# Shaping a minibinder for a Kangiella acetyltransferase

Target, [ribosomal protein bS18]-alanine N-acetyltransferase from Kangiella: MTPTTVIRPLDVEDLETIVGIEQQAHAYPWKKSIHLSCIEQGYPSLVLEQDRAITAYVVFNYLYDECHLMNITTKPSLQGRGYASQLIQTLYQHSALAGMSSVLLEVRESNHPALSFYAKEGFEKIGHRPDYYPKGLDREGAVVMRRSLSDFLLS

Starting minibinder, 68 residues: QRYAEIDLKKFTPEEIRKRDFTREEKKDLHRQGFALMQGGADERLQRLLIAAYEKIPLNPAALRAALQ

Structure prediction before any mutation:
Amino acid sequence: MTPTTVIRPLDVEDLETIVGIEQQAHAYPWKKSIHLSCIEQGYPSLVLEQDRAITAYVVFNYLYDECHLMNITTKPSLQGRGYASQLIQTLYQHSALAGMSSVLLEVRESNHPALSFYAKEGFEKIGHRPDYYPKGLDREGAVVMRRSLSDFLLS
Amino acid sequence: QRYAEIDLKKFTPEEIRKRDFTREEKKDLHRQGFALMQGGADERLQRLLIAAYEKIPLNPAALRAALQ
Repeated sequence: MTPTTVIRPLDVEDLETIVGIEQQAHAYPWKKSIHLSCIEQGYPSLVLEQDRAITAYVVFNYLYDECHLMNITTKPSLQGRGYASQLIQTLYQHSALAGMSSVLLEVRESNHPALSFYAKEGFEKIGHRPDYYPKGLDREGAVVMRRSLSDFLLS
Repeated sequence: QRYAEIDLKKFTPEEIRKRDFTREEKKDLHRQGFALMQGGADERLQRLLIAAYEKIPLNPAALRAALQ
């Protein structure tokens, strides 16, 4: 039997699994109602299955000429295996086909693994929001990052 | 400025509902809303975000559900 990796649309049947992964992966997980509302409103969202098990997911949407990457999450026990890279590559393809020119996201400035991942994916810092996220009794900044999709328009 | 950044804390919800936002400002507001849901937002900021999302041609219902 050939091991299979499948990237497919996120659907309502995935909801309980995604909420479980969300709660394992994030200190401030999205509520189930957020995930459900995104599904019901038709957000272009994707799951990655490895051997029929949901391993990672991405929630995104379009506004004007931008794809806004809102949540990309890999099951914590399976991080570091390239699943997020495969998902985000599919997001670039879908976004370029939909006519988007760039992808934008925001991330805690202390989230060095995510910053490193996005830099390797070709994202550049374009902005910073000081004192944006709670951090105990203090606050921390958010980094705004952008990736052009011009290389996907040529391929 | 190359990058639009709206400081929602300078407004009341009613001022936001009356304000005409540019295309670049609407993109910034949308990014702020979802970014803040993962980082937490206090009650006042939540109300400001709901008012701002009513102006964006996407998902005010999704944000309302997230903040309830």

The site spans several target strands, with nonpolar L63, M70 and I126, aromatic Y64 and Y132, and charged E66, E106 and R129. The binder's helix 2 lies across them, its N-terminal loop reaches target I126, and its helix 4 meets a target helix bearing I34 and S37.

All structures and outcomes here come from comparing computer predictions, not from measurement. Each mutant is built from and judged against the best design so far, called the reference. Replacements are always in the binder.

## Helix 2, helix 4 and the N-terminal loop

Do Y3→M, Q32→Y and A62→W tend to improve or spoil predicted binding?

Result: They tend to spoil it. In the reference, binder Y3 rests against target I126 and V144 and hydrogen-bonds to R129. Binder Q32 touches target R129 and Y132, and binder A62 makes a backbone hydrogen bond to target S37. The mutant cannot be placed reliably, so the fate of these contacts is unknown.

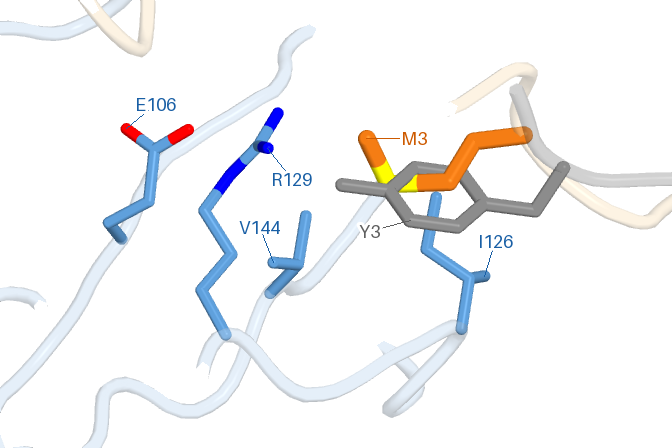
Y3→M, with the old side chain gray, the new one orange, and target E106, I126, R129 and V144 blue. In every panel, a dashed line is a polar contact in that particular model; the description keeps to bonds found in a majority of the models.

With M37→I and A62→D, would the binder be expected to hold the target more firmly?

Result: No, less firmly. Binder M37, in helix 2, lies against target I34. Branched isoleucine suits a helix less well, and aspartate brings a charge near target S37. Either might hurt, but the modelled complex is too uncertain to tell.

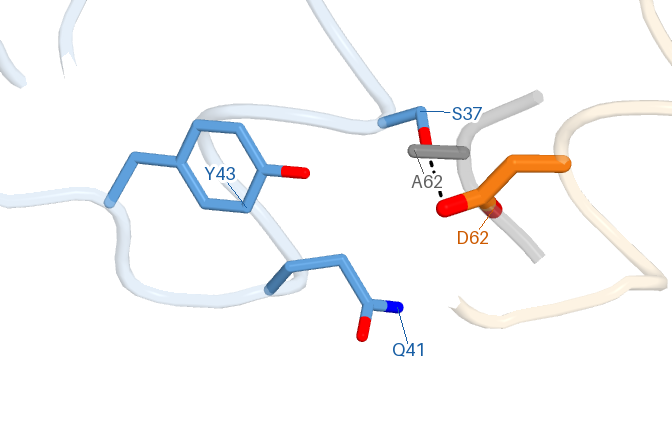
A62→D with target S37, Q41 and Y43.

Will R23→H and A62→K let the binder engage the target more strongly?

Result: No, less strongly in the prediction, which gives no dependable pose. Binder R23 normally leans on target Y64. Three larger residues at binder position 62 have now fared worse, suggesting limited room, though each came with other replacements.

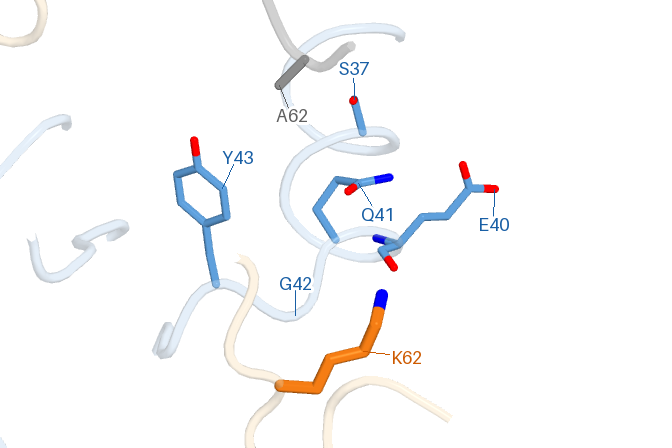
A62→K laid onto the reference pose, with target S37, E40, Q41 and Y43.

Is predicted binding preserved, improved or reduced following K26→Y, K27→W and H30→N?

Result: Greatly reduced. In the reference, both lysines touch target Y64, binder K27 forms salt bridges with target D65 and E66, and binder H30 hydrogen-bonds to target H68. Removing positive charge beside an acidic patch is a plausible cause, although the mutant's placement is unresolved.

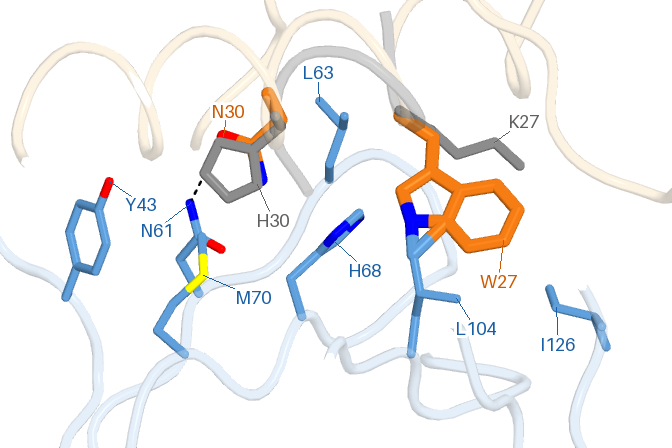
K27→W and H30→N with target N61, L63, H68 and L104.

Where does the mutant with Y3→F, F34→A and A66→M land relative to the reference?

Result: Far above it in the prediction, and it becomes the reference. Binder F3 gives up tyrosine's hydrogen bond but lies against target I126, G127, R129 and V144. Binder A34 keeps target M70 and loses Y43, while binder M66 finds no steady partner. The pose shifts, bringing binder Q1 to target G127 and H128, and binder R2 to target E124. Less bulk at position 34 may let helix 2 settle differently, but no replacement can be credited alone.

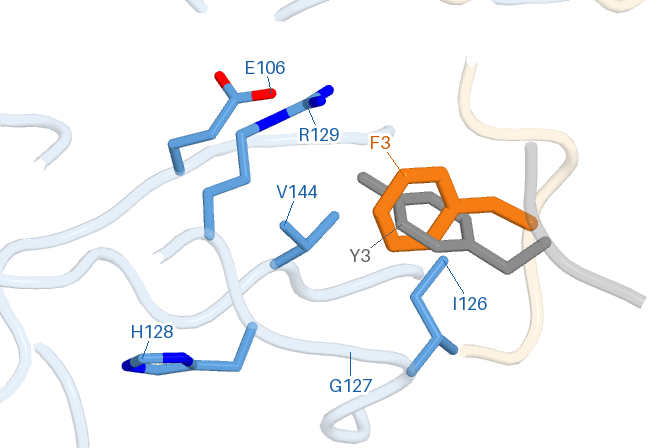
Y3→F with target I126, G127, R129 and V144.

Are E5→L and K9→R likely to improve or spoil binding?

Result: They are predicted to improve it, and both carry forward. Binder position 5 trades a salt bridge with target R129 for contact with G127. Where binder K9 had no steady partner, R9 hydrogen-bonds to the backbone of target P130 and D131 and rests on Y132. Arginine's branched tip can donate several hydrogen bonds, which may outweigh its nearness to the positive target R139. The pose shifts again, releasing the contacts gained by binder Q1 and R2.

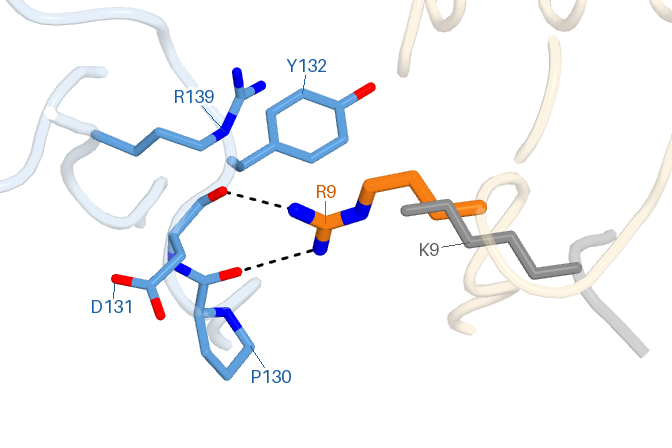
K9→R with target P130, D131, Y132 and R139.

## Helix 2 and the loop before helix 4

Had the binder carried R23→Y, Q38→V and P60→H, would its predicted hold be firmer?

Result: No, much less firm. Binder Y23 still touches target Y64, and binder H60 gains target Y43 and L63. Binder position 38 exchanges a hydrogen bond to target R108 and contact with Y133 for contact with W30. That lost polar interaction, or the accompanying shift in pose, may outweigh the gains.

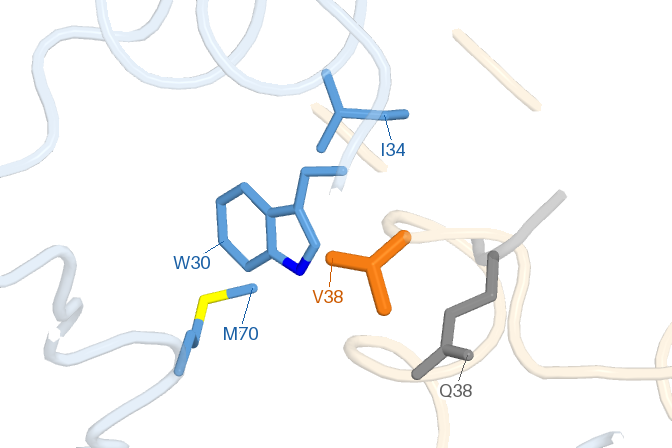
Q38→V with target W30, I34 and M70, the old binder laid onto the new pose.

Will R9→V, K27→Y and P60→V strengthen the modelled interaction?

Result: No, it is predicted to be far weaker, and no trustworthy pose emerges. Binder P60 only grazes the target, so likelier causes are that valine cannot make binder R9's side-chain hydrogen bonds and tyrosine cannot make binder K27's salt bridges.

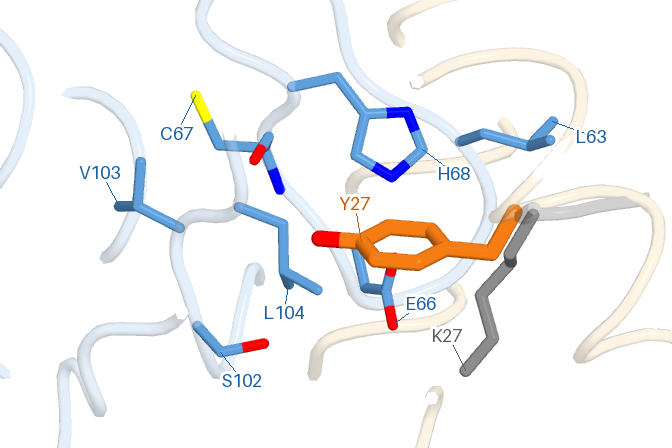
K27→Y laid onto the reference pose, with target L63, E66, H68 and L104.

Does D28→Q preserve, improve or reduce predicted binding?

Result: It reduces it sharply. Binder D28 forms a salt bridge with target R129, which neutral glutamine only brushes. Some hydrogen bonds rearrange elsewhere, but this lone replacement suggests that the charge pair is worth more than relief from the nearby negative charge of target E106.

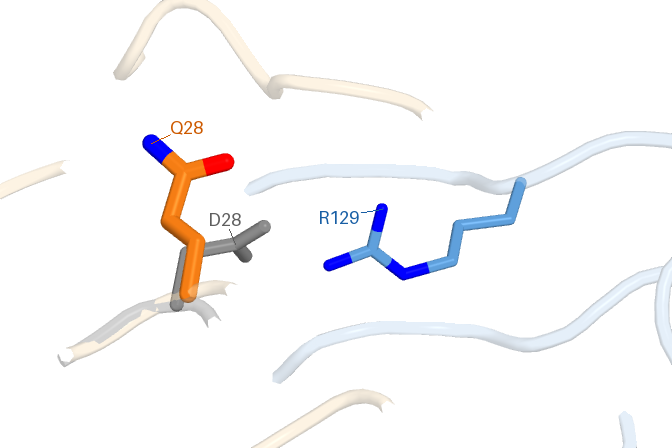
D28→Q with target R129.

Where do M37→A and Q38→V leave the binder relative to the reference?

Result: Far below it, as computed. Binder M37 nestles among target W30, I34, C38 and Y43, whereas alanine hardly reaches I34. Binder V38 again meets target W30 in place of R108 and Y133, and the pose moves. Lost nonpolar packing and lost hydrogen bonding may both contribute.

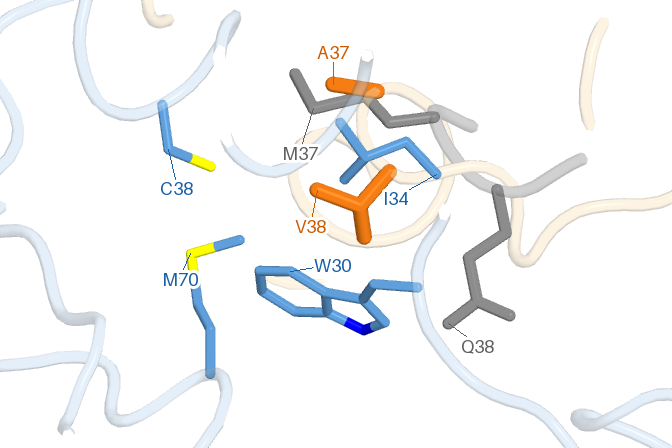
M37→A and Q38→V with target W30, I34, C38 and M70, the old binder laid onto the new pose.

## Helix 3 and the loop beyond it

Does L45→E tend to help or harm predicted binding?

Result: It tends to harm it. Binder L45 lies against target Y132. Glutamate instead pairs with target R139, while binder D42 loses its own salt bridge to that residue. The mutant seems to give up packing merely to exchange one charge pair for another.

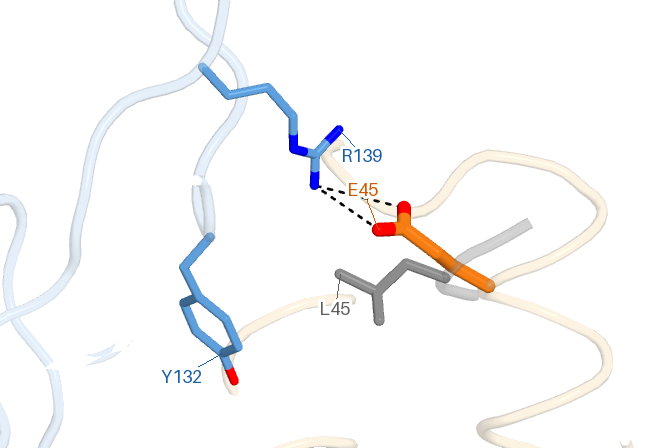
L45→E with target Y132 and R139.

With P57→G, would the binder be expected to grip more firmly?

Result: Yes, more firmly, and this mutant becomes the reference. Binder P57 touches target L63, while glycine has no steady contact. Elsewhere, binder A35 gains target E106 and Y133, binder L36 takes over from A35 against target Y132, and binder Q38 loses its bond to target R108. A more flexible loop may let helix 2 adjust, but the local contacts do not explain the gain.

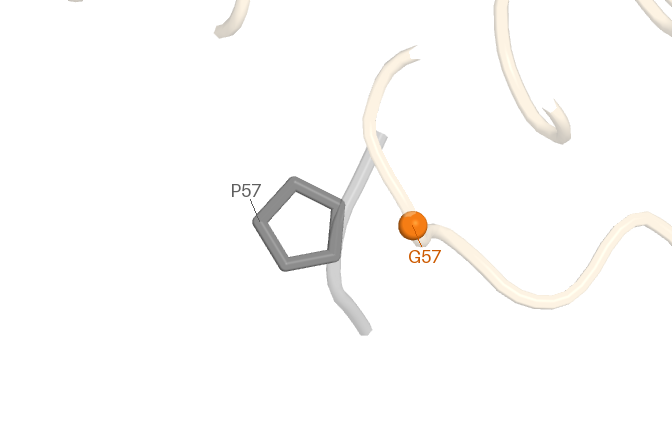
P57→G, the old binder laid onto the new pose, with no target residue close enough to draw.

## The strand-facing surface and helix 1

Will R31→H and A35→Q make the binder engage more strongly?

Result: No, far less strongly by prediction. Binder H31 hydrogen-bonds to target L105 and E106, and binder Q35 to the backbone of target L69 and E106. However, binder R31's salt bridge to target E66 disappears, as does binder A35's backbone bond to target Y133. Burying polar groups costs their contact with water, so the new bonds may not repay these losses.

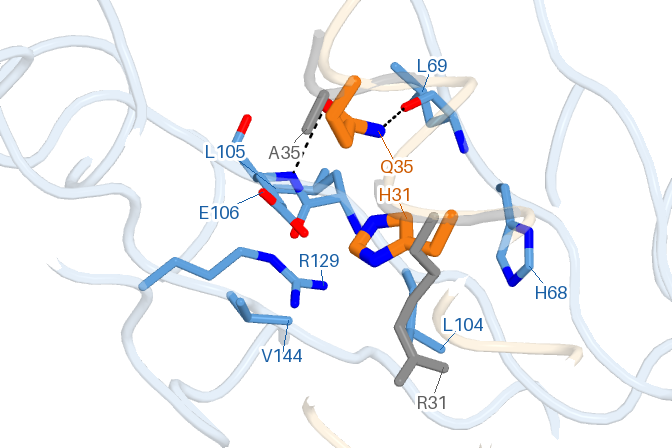
R31→H and A35→Q with target H68, L69, L104, L105 and E106.

Is computed binding preserved, improved or reduced after K26→R, Q32→D and L58→K?

Result: Much reduced. In the reference, binder K26 touches target Y64, binder Q32 hydrogen-bonds to target Y132, and binder L58 skims target L63. The shorter, charged aspartate may fit poorly near target E106, but without a reliable pose this is conjecture.

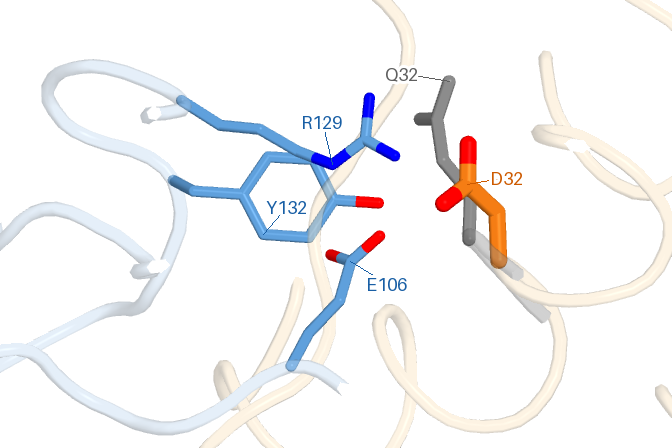
Q32→D laid onto the reference pose, with target E106, R129 and Y132.

How does the mutant with F3→L, K27→M and R31→K stand against the reference?

Result: Below it in the prediction. Binder L3 keeps target I126 but loses R146. Binder M27 still lies along target Y64 and E66, without the salt bridges. Binder K31 remains positive yet no longer pairs with target E66. Much of the packing survives, which points tentatively to the missing charge pairs.

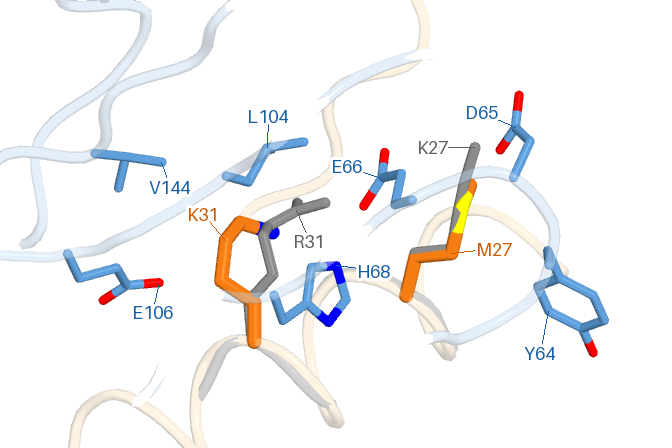
K27→M and R31→K with target Y64, D65, E66, H68 and E106.

Does I16→V tend to improve or spoil predicted binding?

Result: It seems to do neither, and the reference stays. Neither side chain at this helix 1 position makes steady contact with the target, which fits the lack of effect.

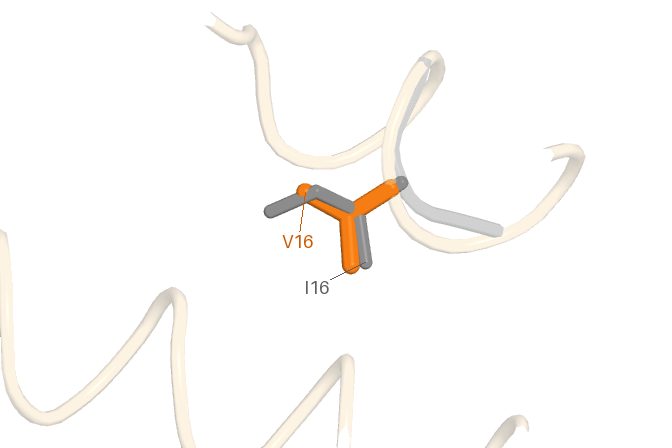
I16→V, with no target residue close enough to draw.

## The whole interface

The best design carries Y3→F, E5→L, K9→R, F34→A, P57→G and A66→M. It is predicted to be far better than the start, with a confidently modelled interface.

Its sequence: QRFALIDLRKFTPEEIRKRDFTREEKKDLHRQGAALMQGGADERLQRLLIAAYEKIGLNPAALRAMLQ

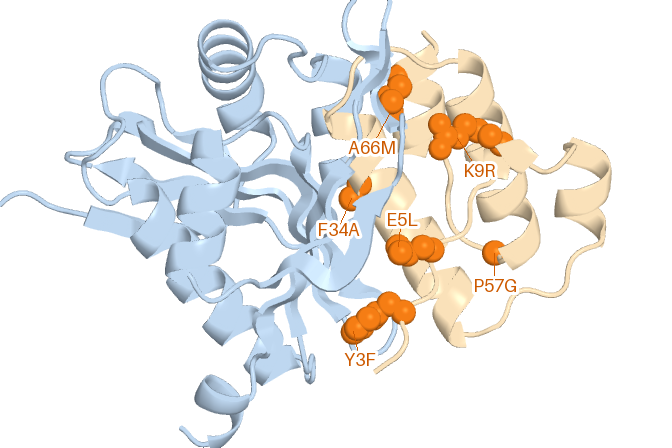
The final complex, with the target pale blue, the binder pale orange and side chains that differ from the start as orange spheres.

The predictions favor a helix 2 whose charges complement the target's: binder K27 against target D65 and E66, binder R31 against target E66, and binder D28 against target R129. Only D28 was tested alone. Around them, binder H30, Q32 and Q38 supply hydrogen bonds, while binder M37 provides a long nonpolar side chain for target W30 and I34, and binder L45 covers target Y132.

They also favor glycine at binder position 57 and, on evidence from combined replacements, alanine at 34, 35 and 62, phenylalanine at 3 against target I126, and arginine at 9 reaching the backbone of target P130 and D131. They argue against neutralizing the salt bridges of helix 2, or giving up established packing and hydrogen bonds simply to add new contacts.